The target is a WXG100 family type VII secretion target from an unclassified Micromonospora. Its binding site was a long, mostly helical surface, rich in leucine and valine, with several acidic residues and a short loop at one end.

Target sequence: MAITDITPDDVEAAADNHDAAEQDLDKQRTGLDQTVNDLYAANSGVLMETLNKVQDEWSTDMIGILKLLDDCEQYLRDCKTELERLNQEQGESLS

The starting design was an 86-residue minibinder with two helices joined by an acidic loop.

Starting sequence: MNKKFKLPIIKRLEAIEEPVLKQQRAMDKKIEYLEEEFEYGDPDDDDDDYDNFDIVLPVFKVIQKTLEGVLSFLRRQRKDIEKLLE

The two are predicted to dock like this:
């Protein structure tokens, strides 16, 4: 008779947390890209070339991490939908 | 549900954590290199790279802090999901 340990609302909240983290991380990524582009345009030298290369690599890797966060968010939303379906089936069986 | 949904969620969080940890280690090495190459070098050399060190190092540390924030989020989320099943 255990209905579930996780409710659909709890899963929805977890998915919303992933979405918020994804949005915040993407804003940090694009903001830092802009900052580095401005610095690279105003400065020269080996360290500035290194900064530009490191930022490009980091930004690319962060896009991959953002995709993984998005995949996790979608999985959590699919879990919510499945929990709602199971809860409806249990209610229908009792009626 | 609980085991049907819990394990796949935990595995997805671990899969995100791995590339973040890899990037954190790479960034730590880049910061260590910069500090060894430029902080302990000859500051009286009028090389423009020594001036740029004060610009570049803080940017690398912002990246490092961002990665730490992502790791903290992933670990907190994992704990929250594990608590939901207690």
């Amino acid at each position: 008779m255990a209905i579930t340990d996780i409710t659909p609302d709890d899963v929805e909240a977890a998915a919303d947390n992933h979405d918020a983290a994804e949005q915040d991380l993407d804003k940090q990524r694009t903001g830092l890209d802009q900052t580095v582009n401005d610095l690279y345009a105003a400065n020269s030298g080996v360290l500035m070339e290194t900064l530009n290369k490191v930022q490009d690599e980091w930004s690319t890797d962060m896009i991959g991490i953002l995709k993984l966060l998005d995949d996790c968010e979608q999985y959590l939303r699919d879990c919510k939908t499945e929990l709602e379906r199971l809860n409806q089936e249990q209610g229908e069986s009792l009626s | 549900m609980n085991k049907k949904f819990k394990l796949p969620i935990i595995k997805r969080l671990e899969a995100i954590e791995e590339p973040v940890l890899k990037q954190q280690r790479a960034m730590d090495k880049k910061i260590e290199y910069l500090e060894e190459e430029f902080e302990y070098g000859d500051p009286d050399d009028d090389d423009d790279d020594y001036d740029n060190f004060d610009i570049v190092l803080p940017v690398f540390k912002v990246i490092q802090k961002t990665l730490e924030g992502v790791l903290s989020f992933l670990r907190r989320q994992r704990k929250d999901i594990e608590k939901l099943l207690e």

All structures and outcomes here were predicted by computation, and none was measured. Each variant was made from the best design so far, called the reference, and compared with it.

## Variant 1: F5L, R12Y, F73D

Introduced into the starting binder, F5L, R12Y and F73D were a predicted setback for binding. In the reference, binder Phe5 lay against target Cys79, Glu82 and Leu83, binder Arg12 against target Cys72 and Tyr75, and binder Phe73 against target Asn17, His18 and Ala21. The variant could not be placed reliably on the target. Removing two aromatic rings may have cost packing, but no edit could be singled out.

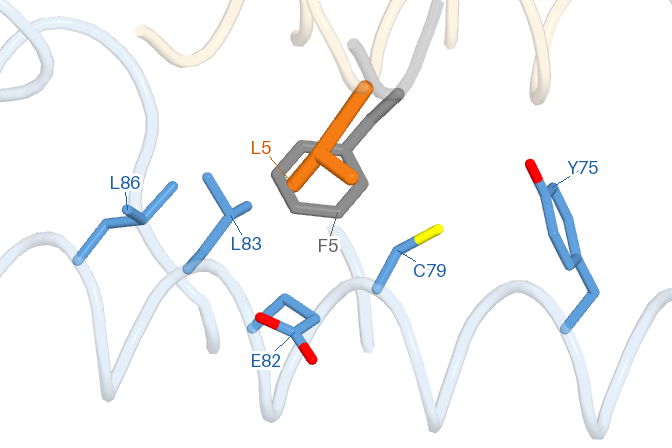
F5L beside target Tyr75, Cys79, Glu82 and Leu83, with the old side chain in gray, the new one in orange and target residues in blue. Throughout, dashed lines are the polar contacts of just the one model drawn; the discussion ignores those that don't recur across predictions.

## Variant 2: R12Q, L34H, Q77R

As for R12Q, L34H and Q77R, the binder ended up with far worse predicted binding. Binder Gln77 had hydrogen-bonded to target His18 and the backbone of target Ala14, an arrangement that a longer, charged arginine might not reproduce. The binder also gave up Arg12, which had rested on target Cys72 and Tyr75, and Leu34, which had only grazed target Leu47. No dependable structure emerged to show which change mattered.

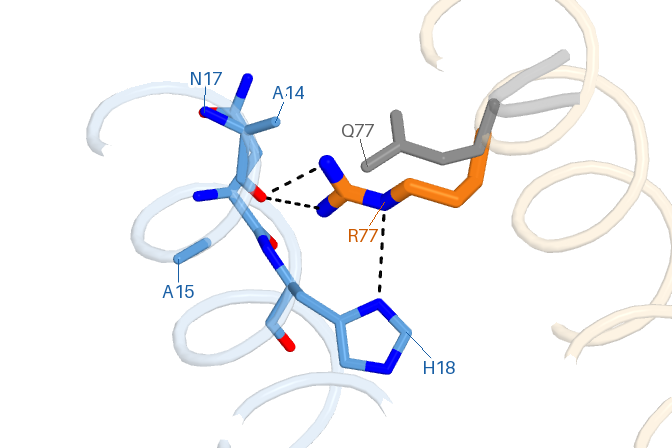
Q77R with target Ala14, Asn17 and His18.

## Variant 3: M1F, F5Y, L85E

Compared with the reference, M1F, F5Y and L85E were predicted to reduce affinity. Binder Tyr5 kept target Cys79 and Glu82 but lost target Leu83, which the binder's new Phe1 reached instead. Binder Glu85 gave up the leucine's contact with target Ile6, and neighbouring binder Leu84 left target Asp10. A carboxylate is a poor partner for isoleucine, which may account for part of the loss.

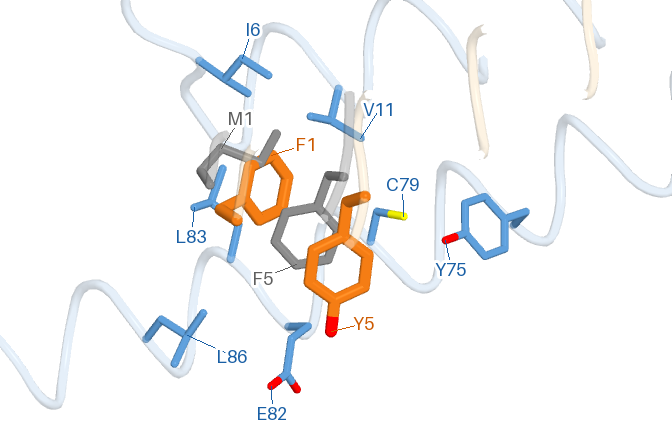
F5Y and M1F near target Ile6, Cys79, Glu82 and Leu83.

## Variant 4: I55W

With I55W, the binder was expected to bind far less tightly. Ile55, early in the binder's second helix, had fitted against target Leu39. Tryptophan is also hydrophobic, so its bulk and shape were the likelier problem, although the modelled complex was too uncertain to show a clash.

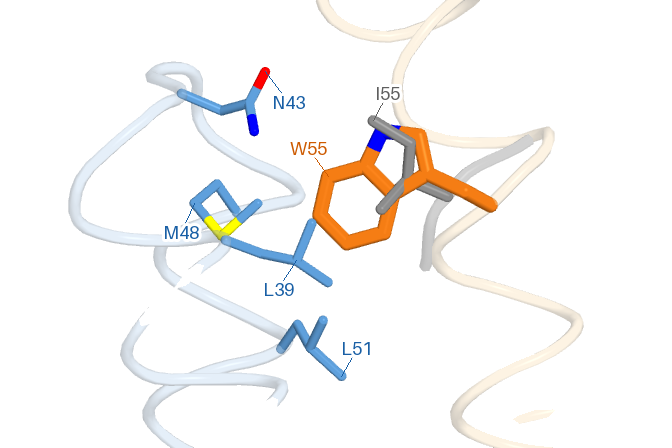
I55W among target Leu39, Asn43, Met48 and Leu51.

## Variant 5: N2F

The predicted binding verdict on N2F was about steady. In the binder's N-terminal loop, Asn2 had hydrogen-bonded to target Asp5, whereas the phenylalanine settled against target Ile6, Val11 and Leu83. Binder Phe5 meanwhile lost its own contact with that leucine. The new packing may simply have offset these losses, and the edit was not carried forward.

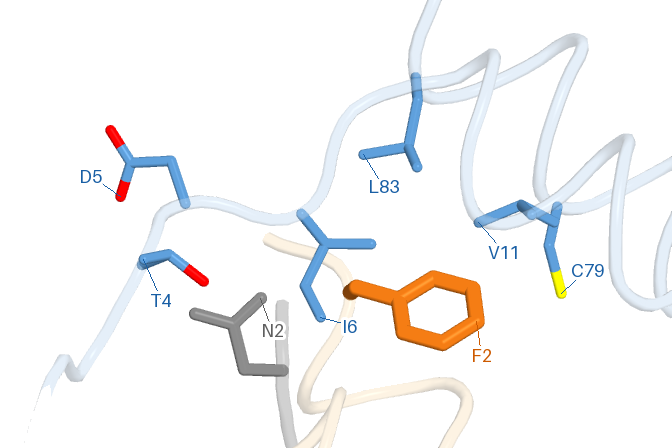
N2F with target Asp5, Ile6, Val11 and Leu83.

## Variant 6: F5Q

Bearing F5Q, the binder was predicted to bind the target less strongly. The ring of Phe5, near the start of the binder's first helix, had covered target Cys79, Glu82 and Leu83. Glutamine only brushed target Tyr75, Cys79 and Glu82, and binder Leu84 lost target Asp10. This single edit suggested that a flexible polar side chain could not replace the ring's broad nonpolar face.

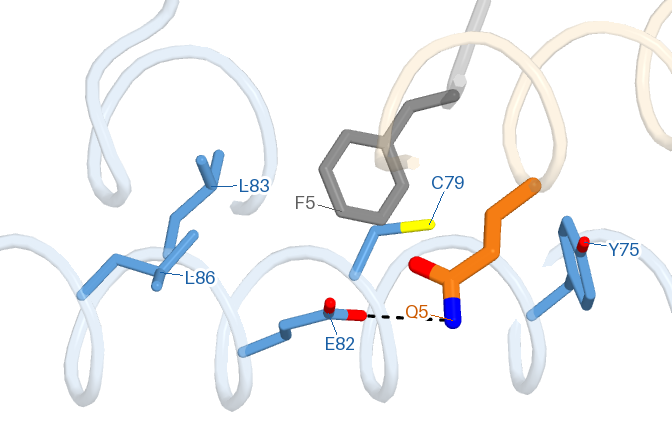
F5Q beside target Tyr75, Cys79, Glu82 and Leu83.

## Variant 7: N2F, D49S, I63P

Introduced together, N2F, D49S and I63P were a setback for computed binding. Binder Asp49, in the connecting loop, had hydrogen-bonded to the backbone of target Val46 and touched target Leu47, while binder Ile63 had met target Leu32 and Trp58. The new contacts could not be established. Since N2F alone had been neutral, suspicion fell on the shortened loop side chain or on the proline, which tends to disrupt a helix from within.

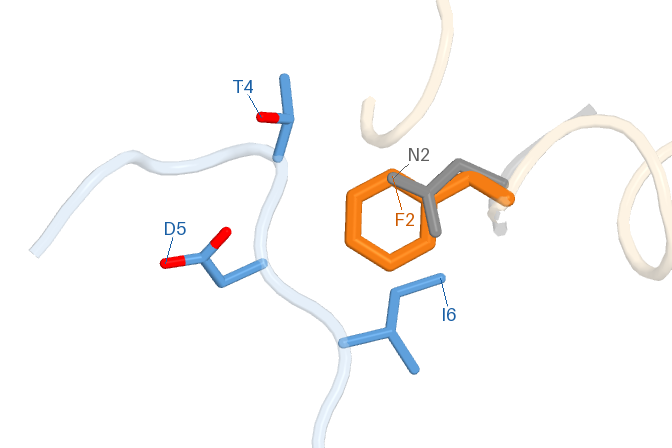
N2F near target Thr4, Asp5 and Ile6.

## Variant 8: R12Y, I16V, Q77V

As for R12Y, I16V and Q77V, modelled binding ended up far worse. Binder Arg12 had contacted target Cys72 and Tyr75, and binder Ile16 target Leu68 and Leu69. Valine has less reach than isoleucine, and it could not supply the side-chain hydrogen bonds from binder Gln77 to target Ala14 and His18. Without a trustworthy structure, these remained only possible causes.

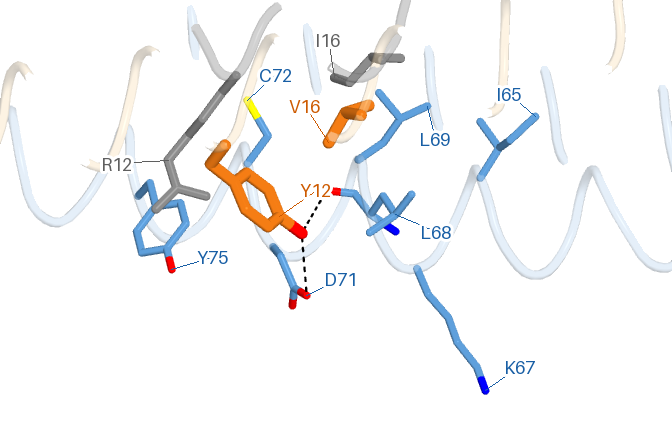
R12Y and I16V facing target Leu68, Leu69, Cys72 and Tyr75.

## Variant 9: V59Y

V59Y, compared with the reference, was predicted to reduce affinity sharply. Binder Val59, a helical turn beyond Ile55, had nestled against target Leu51. The variant had no well-defined placement, but the result echoed I55W: this aliphatic stretch probably had little room for an aromatic ring.

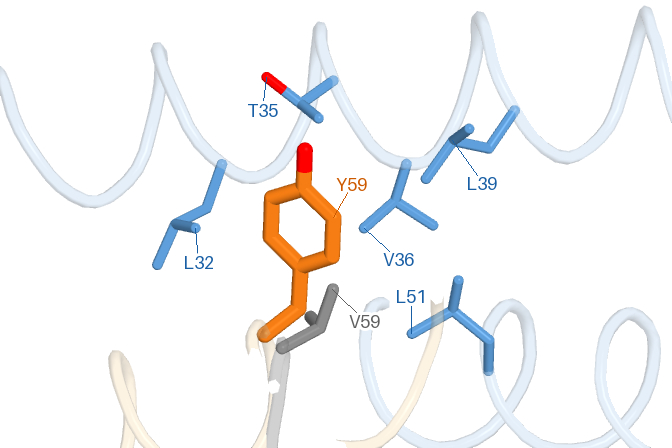
V59Y among target Leu32, Val36, Leu39 and Leu51.

## Variant 10: F5N, Q23H, L84R

With F5N, Q23H and L84R, the binder was expected to bind less tightly. Binder Gln23 had leaned on target Asp61, and binder Leu84 on target Asp10. Arginine might in principle pair with that aspartate, but the complex was too uncertain to tell. Replacing the binder's ring beside target Cys79 with an amide resembled F5Q and plausibly contributed.

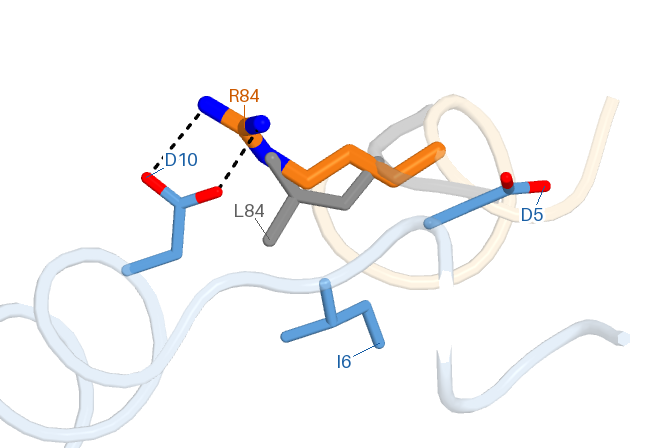
L84R near target Asp5, Ile6 and Asp10.

## Variant 11: N2P

For N2P, the verdict was improved predicted binding, and this variant became the reference. Binder Pro2 exchanged the hydrogen bond to target Asp5 for packing against target Ile6. Farther away, binder Ile55 gained target Met48 and binder Val59 gained target Leu32. Phenylalanine had also reached target Ile6 without benefit, so proline's restriction of the backbone may have mattered more than that contact.

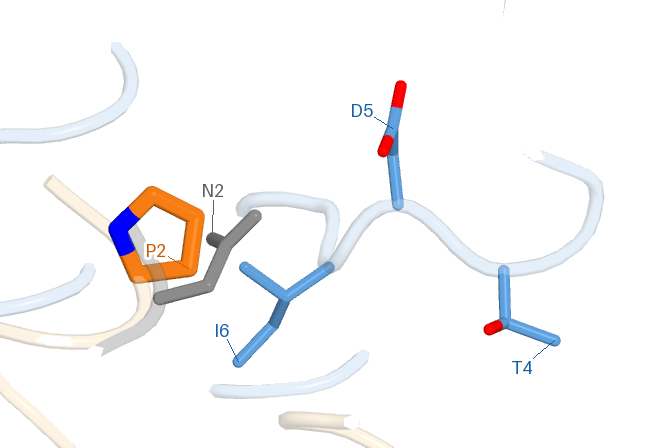
N2P beside target Thr4, Asp5 and Ile6.

## Variant 12: P2E, L13I, I81H

Bearing P2E, L13I and I81H, the binder was computed to bind less strongly than the new reference. Binder Glu2 found no lasting contact where proline had met target Ile6. Binder positions 13 and 81 touched the target only lightly before and after, but binder Gln77 lost its hydrogen bonds to target Ala14 and His18. Either the missing proline or a disturbance from the histidine, a turn away from that glutamine, could have contributed.

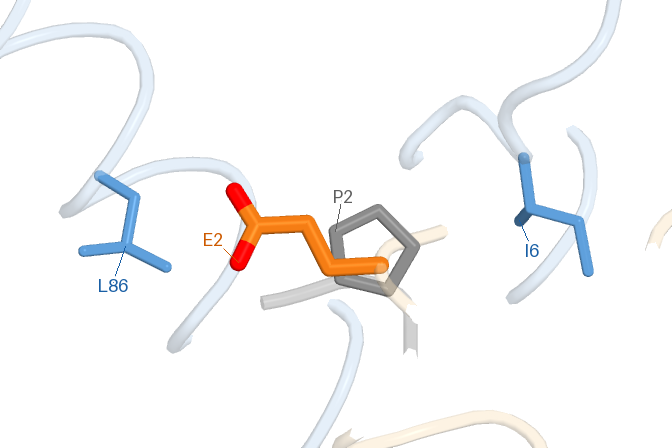
P2E with target Ile6 and Leu86.

## Variant 13: F5K, N52V, L74N

Introduced into the reference, F5K, N52V and L74N were a large predicted setback. Binder Asn52 had hydrogen-bonded to the backbone of target Ser44 while touching target Leu47 and Met48, and a valine side chain cannot make that bond. The binder also lost the Phe5 ring beside target Cys79, along with Leu74, which had skimmed target Leu69. No reliable arrangement was found, and the effects could not be separated.

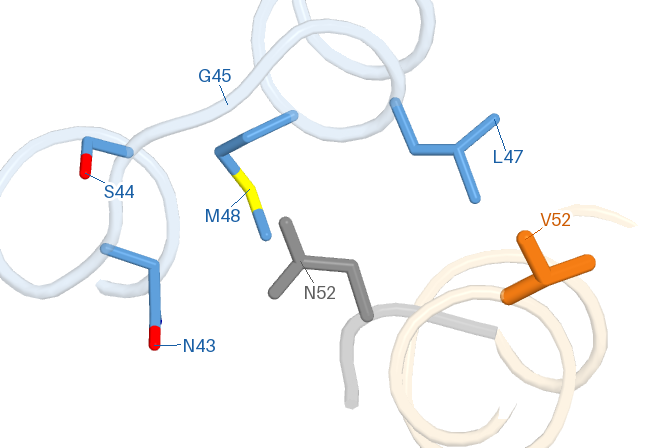
N52V, with the variant laid onto the earlier design's pose, near target Ser44, Leu47 and Met48.

## Variant 14: A15R, F53M, F73Y

As for A15R, F53M and F73Y, the binder ended up binding far worse in the prediction. Binder Ala15 and Phe53 had made only glancing contact with target Leu68 and Leu47, respectively, while binder Phe73 had sat against target Asn17, His18 and Ala21. An added hydroxyl might fit poorly there, but the new contacts were unresolved and the old ones did not explain so large a loss.

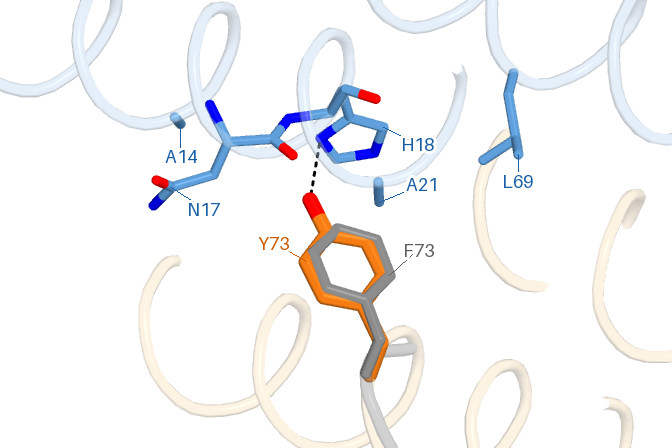
F73Y among target Asn17, His18, Ala21 and Leu69.

## Variant 15: K4L, I16L, L34I

Set against the reference, K4L, I16L and L34I were predicted to reduce affinity greatly. Binder Leu16 kept target Leu68 but lost target Leu69, binder Ile34 engaged target Leu47 more fully, and binder Leu4 made no stable contact. Elsewhere, binder Met1, Pro2 and Arg12 lost target Leu86, Ile6 and Cys72, respectively, while binder Ile9, Met27 and Val56 gained target Cys79, Val54 and Met48. Altered branching may have shifted the first helix, though this mixed exchange did not account for the size of the drop.

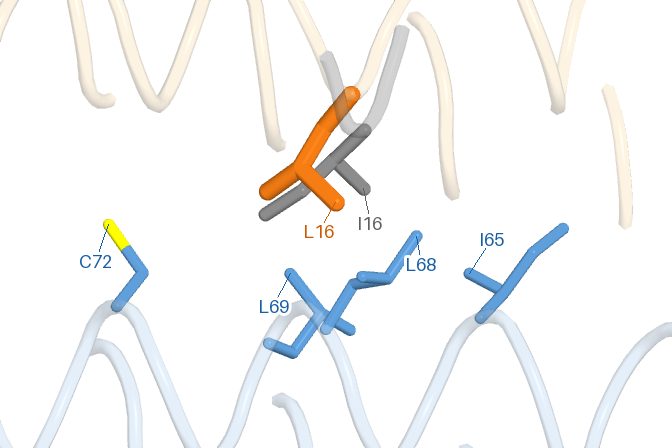
I16L facing target Ile65, Leu68, Leu69 and Cys72.

## Variant 16: F5S, D49W, L85V

With F5S, D49W and L85V, the binder was expected to bind less tightly. Binder Ser5 retained none of the ring's packing, and binder Met1 and Pro2 came away from target Leu86 and Ile6. Binder Trp49 still met target Leu47, binder Val85 touched target Ala2 as well as Ile6, and binder Ile16 gained target Cys72. These additions apparently could not compensate for the losses near the binder's N-terminus.

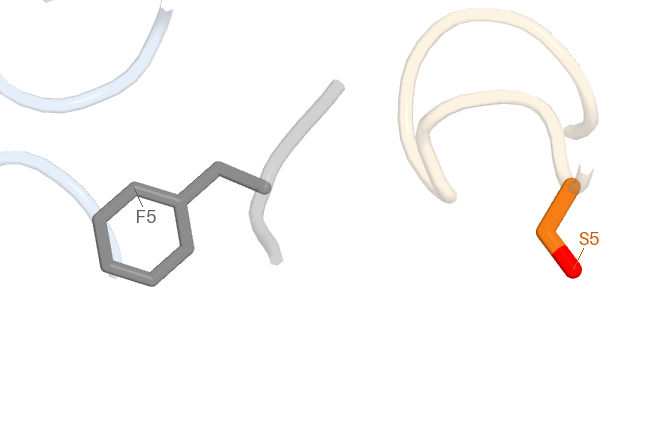
F5S, with the old binder laid onto the new pose and no target residue close enough to be drawn.

## Variant 17: Q23N, F73V, I81L

The predicted verdict on Q23N, F73V and I81L was much weaker binding. The edits shortened binder Gln23, which had reached target Asp61, and removed the binder's ring from target Asn17, His18 and Ala21. Binder Ile81 had been only marginally in touch with target Ala14 and Leu76. Lost reach was a plausible cause, but the variant gave no credible complex to check.

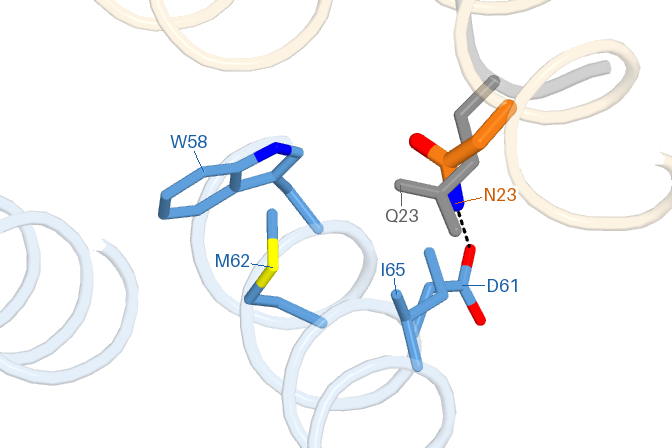
Q23N near target Trp58, Asp61, Met62 and Ile65.

## Variant 18: P19L, Q23W, L74Y

Bearing P19L, Q23W and L74Y, the binder was predicted to bind far more strongly, and all three edits were kept. Where glutamine had met only target Asp61, binder Trp23 spread across target Val54, Glu57, Trp58 and Asp61 and hydrogen-bonded to the aspartate. An indole offers both a broad face and an NH donor, which probably suited this partly nonpolar, partly acidic patch.

Binder Leu19 rested on target Ile65, which proline had scarcely reached, and may also have made the first helix more regular. Binder Tyr74 had no persistent contact. Binder Phe5 gained target Asp78, and binder Arg12 gained target Leu68 and Asp71. In exchange, binder Pro2 and Val20 left target Ile6 and Ile65, and binder Gln77 lost its bond to target Ala14. No edit was tested alone, so the credit belonged to the set.

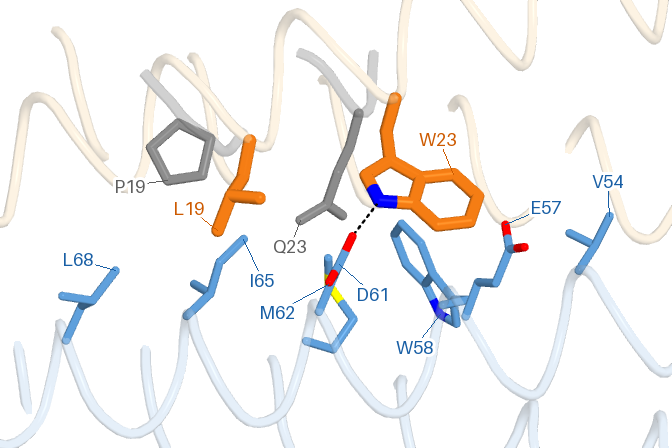
Q23W and P19L with target Val54, Glu57, Trp58, Asp61 and Ile65.

## The resulting design and the target's preferences

The best design was variant 18, which carried N2P, P19L, Q23W and L74Y. Its interface was modelled with confidence, and its predicted binding was far better than that of the start.

Final sequence: MPKKFKLPIIKRLEAIEELVLKWQRAMDKKIEYLEEEFEYGDPDDDDDDYDNFDIVLPVFKVIQKTLEGVLSFYRRQRKDIEKLLE

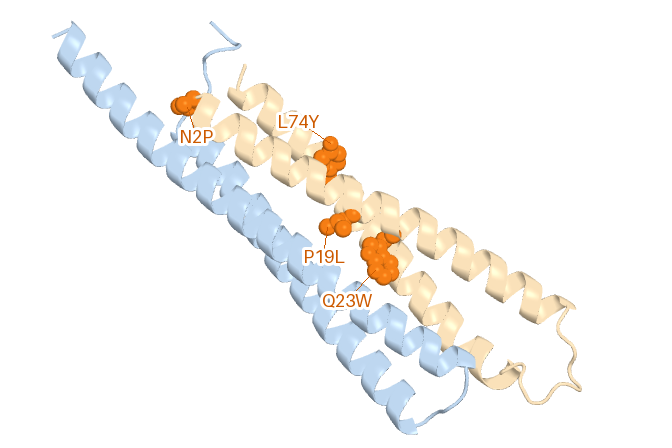
The whole final complex, with the target in pale blue, the binder in pale orange and side chains that differ from the start as orange spheres.

On the binder's first helix, the predictions favored an extended hydrophobic face: Phe5 against target Tyr75 and Cys79, Ile16 against target Leu68 and Leu69, and Leu19 with Trp23 over the target patch from Val54 to Ile65. Binder Arg12 and Lys22 bordered this face with salt bridges to target Asp71 and Asp61. Ahead of the helix, proline was the favored residue at binder position 2, although its target contact did not persist.

On the second helix, they favored compact aliphatic side chains at binder positions 55 and 59, facing target Leu32, Leu39, Met48 and Leu51. Combined edits gave weaker support for keeping binder Ile63 against target Trp58, binder Phe73 and Gln77 against target His18, and binder Asp49 and Asn52 as hydrogen-bonding partners for the backbone of target Ser44, Val46 and Leu47.

The predictions argued most directly against large aromatics at binder positions 55 and 59 and against a polar replacement for binder Phe5. Every variant that altered binder Phe5, Arg12, Ile16, Phe73 or Gln77 fared worse, even with similar side chains, though nearly all carried other edits too. Added bulk was best accommodated in the middle of the first helix, where an aromatic side chain could both pack and donate a hydrogen bond.